# Mutations in a nanobody against a NifU family protein

An aspartate sits on a helix of our target, a negative charge beside a patch of mostly oily side chains. The target is a NifU family protein from Actinomycetes, and the binder is a nanobody. Every structure and binding outcome here comes from a computer prediction, and none is measured.

Here is the target: MSSPAAESAVLDGAFEKFRELMASDGYALNWSLTGRNRVVVEIVAGADACADCLVPLPVMEEVMSDALERTPYTLDHVVLPGGT

Here is the starting nanobody: EVQLVESGGGVVQPGGSLRLSCAASGFTFSDYTMSWVRQAPGKGPEWVSSISGGSGLALYADSVKGRFTISRDNSKNTLYLQMNSLRPEDTALYYCARDKRENPFIVGPRHFDHSSQGTLVTVSS

The predicted pose of the binder on its target:
């Protein structure tokens, strides 16, 4: 098991391009751990972002799972805006 | 002037394949996310697939995943949709659209600022 700082760097690196892209359109991408190597990704829509304009949840989950493919982490699930 | 001109539609039997093309002009093609949208008779528009301009990230609706492949050739300003294992429910007018945003995760029709006229795909015996 790597140190907490190394784990954060791996996950931040895996999601960095998605986070930047989402931020440019007013969405925040956050991640958290829910187990040993399980990751939850949350997309939050800002005031000017359309909460119901994103790809369907299964599509987003496939993309986020693929982003983790070369890491020791697996996706637990994704939370989309409006679907808390 | 932004132009999108599609081709490749037609009549095909169930299980068959077609390849749609969308020729783009009047803008820097590589800067834009491009999408395919279809509209079956009597129904509203349905997002099919998108591909980003920079990374080539491709996204698909669940109804077509594993059967359709979106691609682009930025040197030819052309967007493609390879449609395999076609089913009667794939029958629709298919058109390409330019996304006014560079984010392929945003797929609502109000985010397209230009679209082609469409090419009819009919899947029937």
């Amino acid at each position: 098991m790597s140190s907490p700082a190394a784990e954060s760097a791996v996950l931040d690196g895996a999601f960095e391009k998605f986070r930047e892209l989402m931020a440019s359109d007013g969405y925040a991408l956050n991640w958290s751990l829910t187990g040993r190597n399980r990751v939850v990704v949350e997309i939050v829509a800002g005031a000017d972002a359309c909460a119901d304009c994103l790809v369907p949840l299964p599509v987003m989950e496939e993309v986020m799972s693929d982003a983790l493919e070369r890491t020791p982490y697996t996706l637990d699930h994704v939370v989309l805006p409006g679907g808390t | 002037e932004v132009q999108l001109v599609e081709s490749g539609g037609g009549v095909v039997q169930p299980g068959g394949s077609l390849r749609l093309s969308c020729a783009a002009s009047g803008f820097t093609f590589s800067d834009y996310t491009m999408s395919w949208v279809r509209q079956a008779p009597g129904k509203g528009p349905e997002w099919v697939s998108s591909i980003s301009g920079g990374s080539g990230l491709a996204l698909y609706a669940d109804s077509v995943k594993g059967r359709f492949t979106i691609s682009r050739d930025n040197s030819k300003n052309t967007l493609y949709l390879q449609m395999n294992s076609l089913r009667p429910e794939d029958t629709a007018l298919y058109y390409c659209a330019r996304d006014k945003r560079e984010n392929p995760f945003i797929v609502g029709p109000r985010h397209f600022d230009h679209s082609s006229q469409g090419t009819l795909v009919t899947v029937s015996s």

Numbering runs sequentially along each chain, without an antibody scheme, so that aspartate is D25. The binder's third variable loop, CDR3, meets it with R101, N103 and I106. Binder F105 lies against the target's F18, M22, M60 and V63, while binder V107 forms a backbone hydrogen bond with target C53. We compare each design with the best so far, the template, beginning with this one.

1. We begin with F to R at position 105, and the design is expected to be a weaker binder. The phenylalanine rests among hydrophobic target side chains and hydrogen-bonds, backbone to backbone, with target V55. The arginine version cannot be placed reliably, but a charge would plausibly be costly in such oily surroundings.

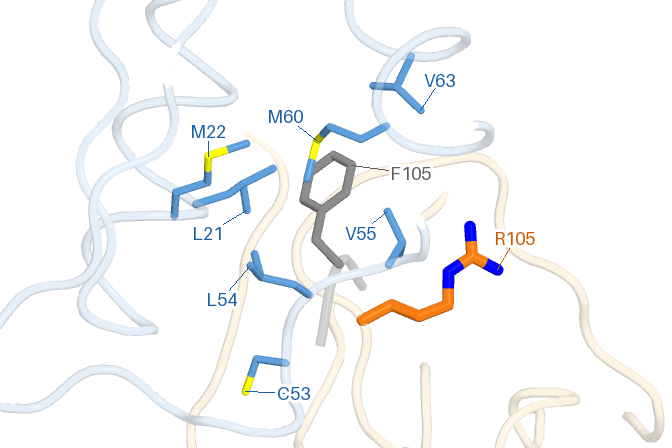
F to R at position 105, with the old side chain gray, the new one orange, and target residues including M22, M60 and V63 blue. Throughout, dashed lines are the polar contacts of just the one model drawn; the text follows the consensus of the predictions, so the two can differ.

2. Take N to V at position 103 with R to M at position 110: we expect a weaker binder. In the template, N103 hydrogen-bonds to target D25, and R110 grazes target C50 and C53. The new binding arrangement is uncertain. Valine's side chain cannot donate a hydrogen bond, though either mutation could be responsible.

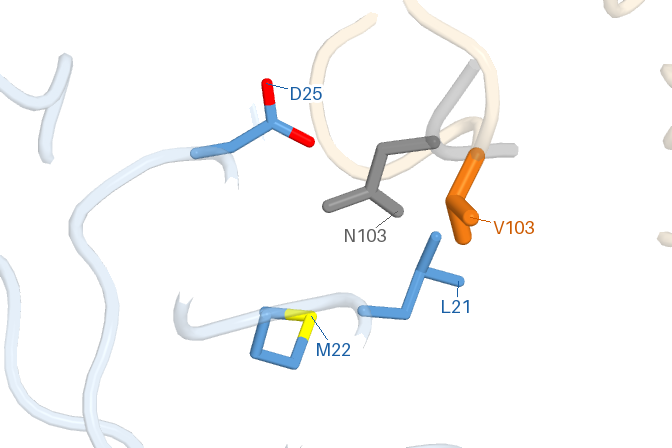
N to V at position 103, laid onto the template's pose beside target L21, M22 and D25.

3. With R to S at position 101 and R to E at position 110, the design is expected to be a much stronger binder. Position 101 trades packing and a salt bridge with target D25 for a hydrogen bond, while E110 finds no lasting partner. A compact hydroxyl may suit this spot better than a long arginine, but we cannot divide the credit. Both mutations enter the template.

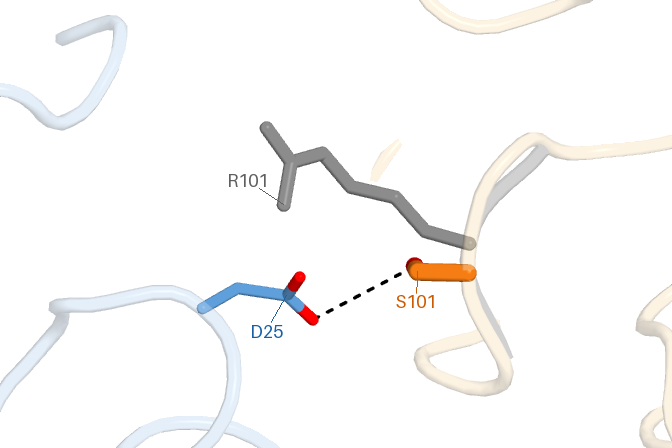
R to S at position 101, with target D25.

4. S to Y at position 101 gives what is expected to be a weaker binder. Serine's hydrogen bond to target D25 gives way to a glancing contact. Tyrosine also has a hydroxyl, but its ring probably holds that group too far out to serve the same purpose.

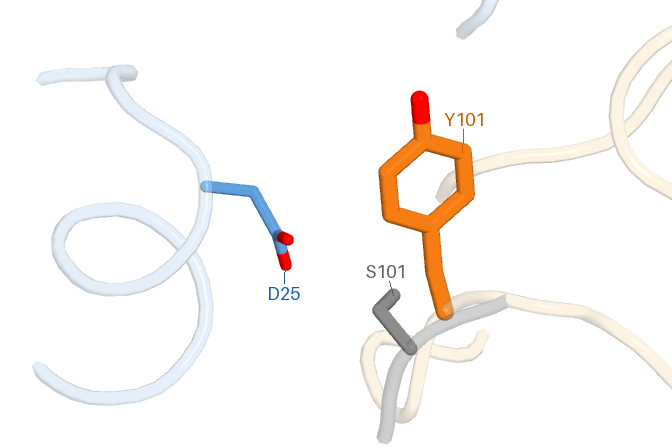
S to Y at position 101, with target D25.

5. Now pair S to T at position 55, in CDR2, with N to I at position 103. The expectation is a much weaker binder. The template's S55 only brushes target K17, whereas N103 hydrogen-bonds to target D25 and the backbone of L21. No dependable arrangement emerges for this design, so blaming the lost amide is an inference.

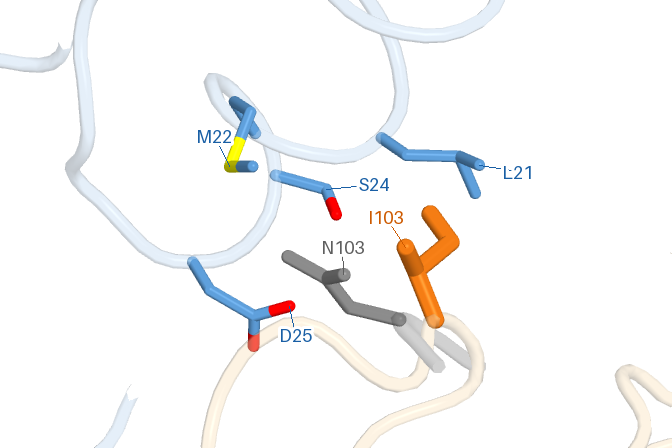
N to I at position 103, laid onto the template's pose near target L21, M22, S24 and D25.

6. After E to D at position 102, the nanobody is expected to be a stronger binder. Either acid merely skims target L21, so the local contacts do not explain the result. Binder F105 does gain contact with target M64, hinting that the shorter side chain lets CDR3 settle differently. We carry D102 forward.

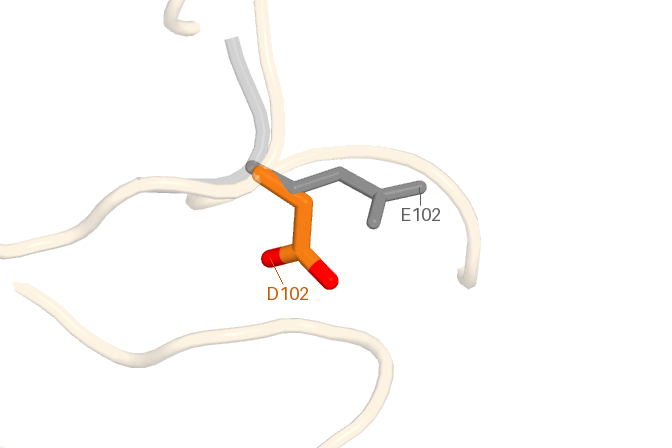
E to D at position 102, with no target residue near enough to draw.

7. Combine I to V at position 106 with E to I at position 110, and predicted binding is about the same. Valine, a carbon shorter, keeps target Y27 and C53 but loses D25. I110 lightly meets target C53, where glutamate has no steady contact. Both mutations may be tolerated, or their effects may cancel, and the template stays.

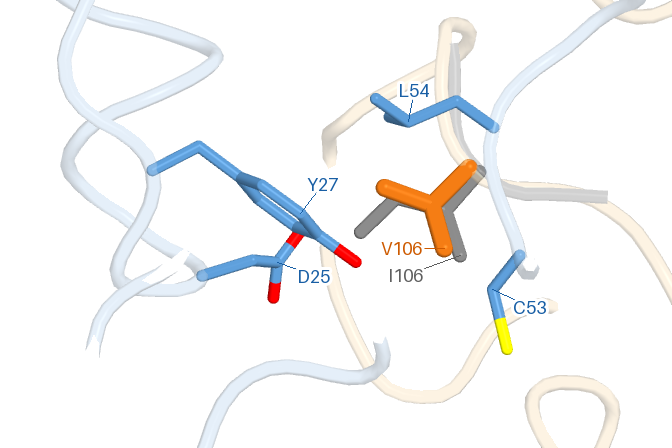
I to V at position 106, with target D25, Y27, C53 and L54.

8. For F to N at position 105, we expect a much weaker binder. Asparagine keeps the backbone bond to target V55 and still meets M22, M60 and V63, but loses F18 and M64. Elsewhere the contacts shift: binder W47 leaves target V55, and binder L57 moves from target F18 to V63 and D66. A small polar amide seems a poor filling for this broad hydrophobic patch.

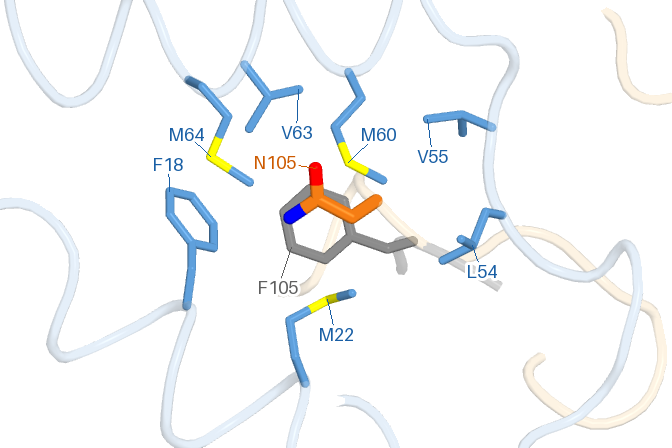
F to N at position 105, among target residues including F18, M22, M60, V63 and M64.

9. The design with D to F at position 102 is expected to be a weaker binder. Aspartate skims target L21, while the ring finds no consistent partner. Binder E110 and H111 gain target C53, but binder L57, L59 and F105 lose target F18, V63 and M64, respectively. Position 102 appears to act indirectly, perhaps through loop shape.

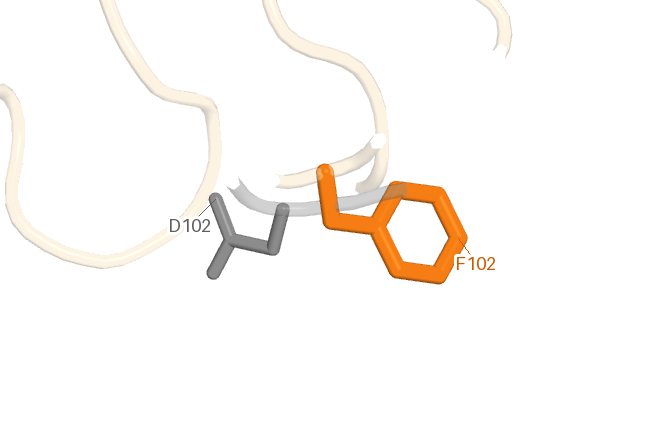
D to F at position 102, with no target residue near enough to draw.

10. Consider N to W at position 103, expected to make a much weaker binder. Asparagine nestles against target L21 and D25, hydrogen-bonding to both, while the tryptophan design has no trustworthy placement. This mutation comes alone, so it shows that position 103 itself matters. Presumably the bulky ring cannot reproduce the amide's close polar fit.

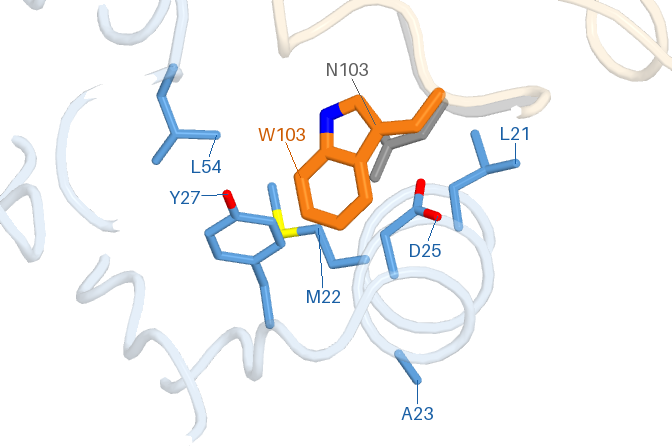
N to W at position 103, with target residues including L21, M22, D25 and Y27.

11. S to Y at position 101 comes with H to K at position 111, and a much weaker binder is expected. Tyrosine leans on target D25 without serine's hydrogen bond. Position 111 swaps a faint contact with target D25 for one with C53. The drop exceeds that in design 4, so lysine may contribute, though the template also differs.

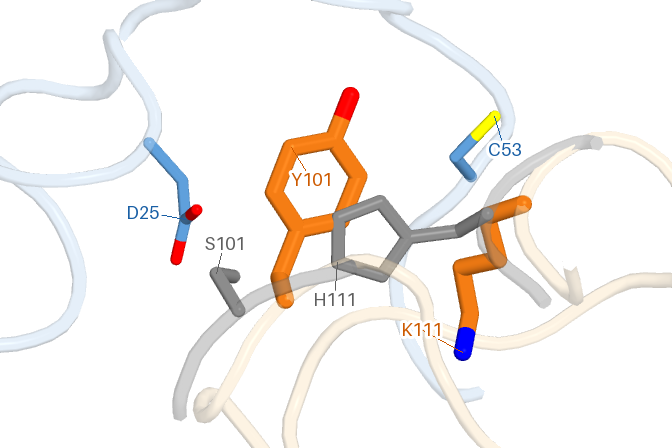
S to Y at position 101 and H to K at position 111, with target D25 and C53.

12. From S to W at position 55 and G to Y at position 108, we expect a weaker binder. Tryptophan keeps serine's contact with target K17 and adds L21. Tyrosine lies against target C53 but lacks glycine's backbone hydrogen bond to it. Binder N103 and I106 also lose packing against target L21 and C53, respectively. Glycine's flexibility may permit that backbone pairing, although its role is not isolated.

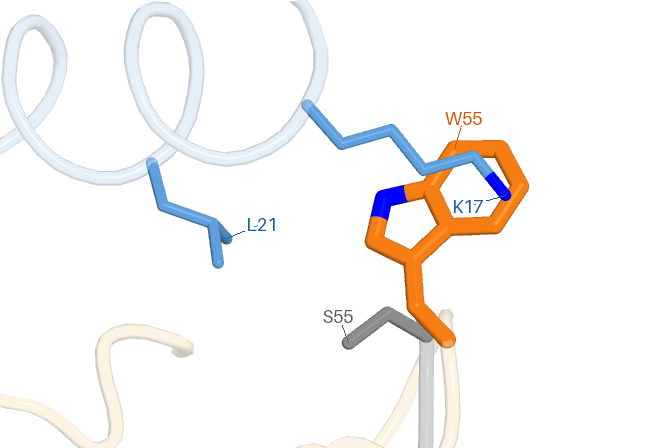
S to W at position 55, with target K17 and L21.

13. Together, N to M at position 103 and E to Y at position 110 are expected to yield a much weaker binder. The structure is too uncertain to read new contacts from. Since the template's E110 has no stable partner, the likelier cause is methionine's inability to replace asparagine's hydrogen bonds to target L21 and D25.

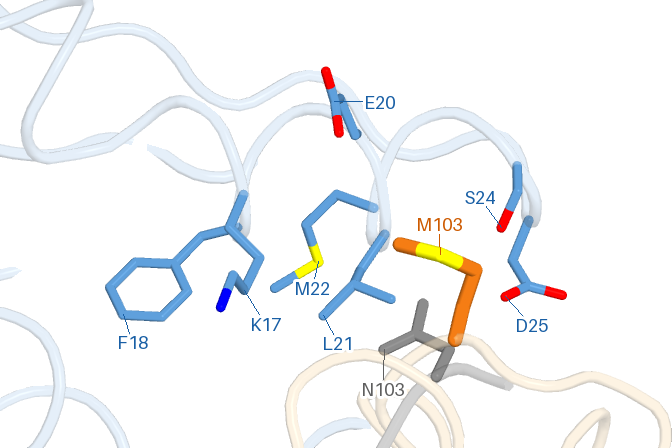
N to M at position 103, laid onto the template's pose near target residues including L21, M22 and D25.

14. With S to Y at position 55, the design is expected to bind about as well as the template. Tyrosine retains target K17, reaches L21 and hydrogen-bonds to E20, while binder N103 loses its packing on target L21. Added contacts need not improve a prediction, and we keep serine.

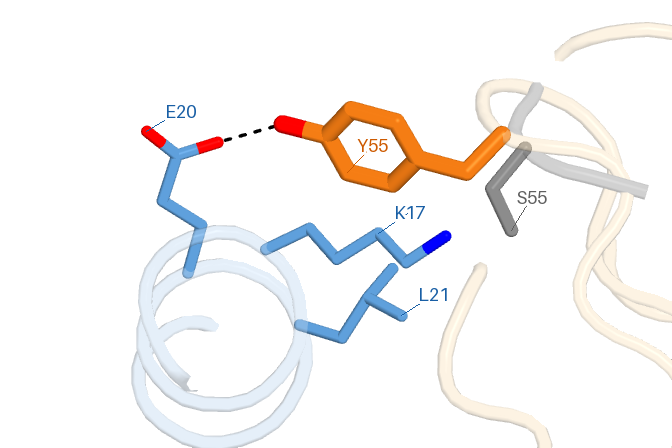
S to Y at position 55, with target K17, E20 and L21.

15. Here we have S to G at position 101 and N to F at position 103, expected to give a much weaker binder. Phenylalanine spreads across target L21, M22, D25 and Y27, but the hydrogen bonds from both positions vanish, and binder F105 loses target M64. Nonpolar bulk apparently cannot compensate for taking polar partners away from the aspartate.

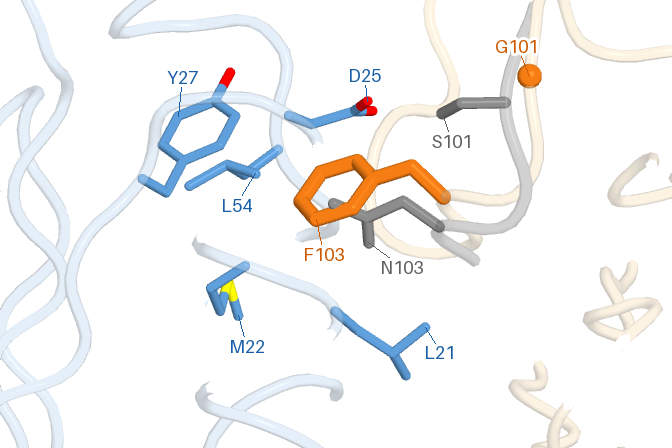
N to F at position 103 and S to G at position 101, with target L21, M22, D25, Y27 and L54.

16. A design carrying L to M at position 57 and V to I at position 107 is expected to be a stronger binder. Methionine, in CDR2, keeps leucine's contact with target F18. Isoleucine preserves the backbone bond to target C53 and the contact with V55, and adds L54. Binder F105 gains target L21 but loses M64, binder L59 leaves target V63, and binder N103 gives up its bond to target L21. Fuller packing along the target's loop may outweigh these losses, though neither mutation is tested alone. Both join the template.

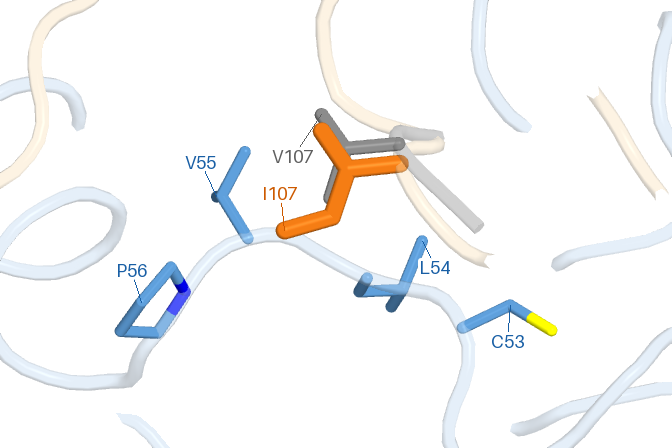
V to I at position 107, with target C53, L54, V55 and P56.

17. Make N to D at position 103 and F to L at position 105, and we expect a weaker binder. Aspartate has nearly asparagine's shape, but puts a negative charge beside target D25 in place of a hydrogen bond donor. Leucine keeps target M22, M60, V63 and the backbone bond to V55, yet loses F18 and L21. Repulsion and thinner packing could both contribute.

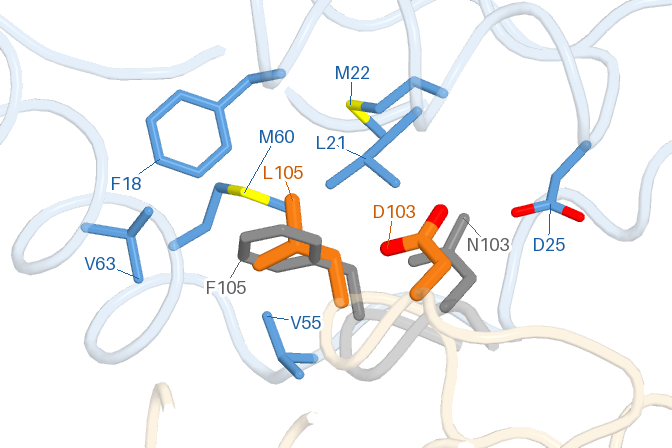
F to L at position 105 and N to D at position 103, with target residues including F18, L21, M22 and D25.

18. I to L at position 106 is expected to produce a weaker binder. Both side chains meet target D25 and Y27, but leucine exchanges target C53 for L54. They are the same size, so branching may be what matters: isoleucine and the valine of design 7 both branch next to the backbone, while leucine branches farther out.

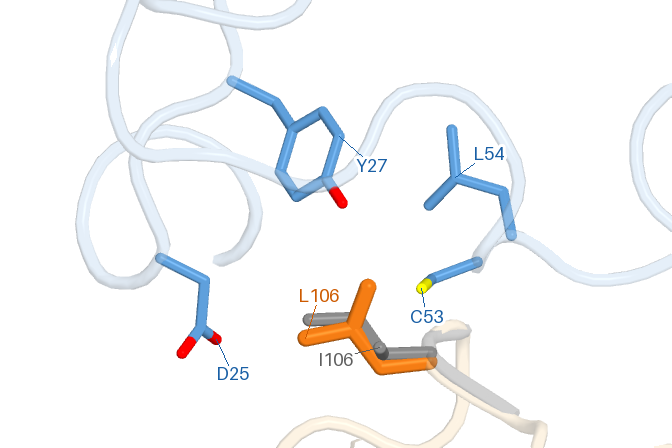
I to L at position 106, with target D25, Y27, C53 and L54.

The best overall is design 16, which differs from the start by M57, S101, D102, I107 and E110. It is expected to be a much stronger binder than the starting nanobody, with moderate confidence in its modelled interface.

Here is its sequence: EVQLVESGGGVVQPGGSLRLSCAASGFTFSDYTMSWVRQAPGKGPEWVSSISGGSGMALYADSVKGRFTISRDNSKNTLYLQMNSLRPEDTALYYCARDKSDNPFIIGPEHFDHSSQGTLVTVSS

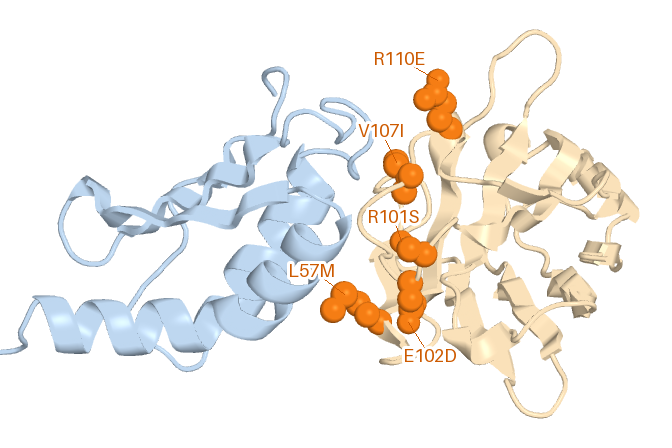
The whole final complex, with the target pale blue, the binder pale orange and the side chains that differ from the start as orange spheres.

So what does this target want? The predictions favor a CDR3 with phenylalanine at 105, covering the target's F18, L21, M22, M60 and V63. Beside target D25 they favor small, neutral hydrogen bond donors: serine at 101 and asparagine at 103. Along the target's loop from C53 to V55, they favor isoleucine or perhaps valine at 106, isoleucine at 107 and glycine at 108, with the backbones of 107 and 108 bonded to target C53.

Around that core, binder W47, M57 and L59 supply hydrophobic contacts, and binder K65 forms a salt bridge with target E62. Aspartate is preferred at binder position 102, while 55 and 110 seem more permissive. For stronger predicted binding, avoid polar or charged residues at 105, hydrophobic or acidic ones at 103, bulk at 101 and 102, and leucine at 106.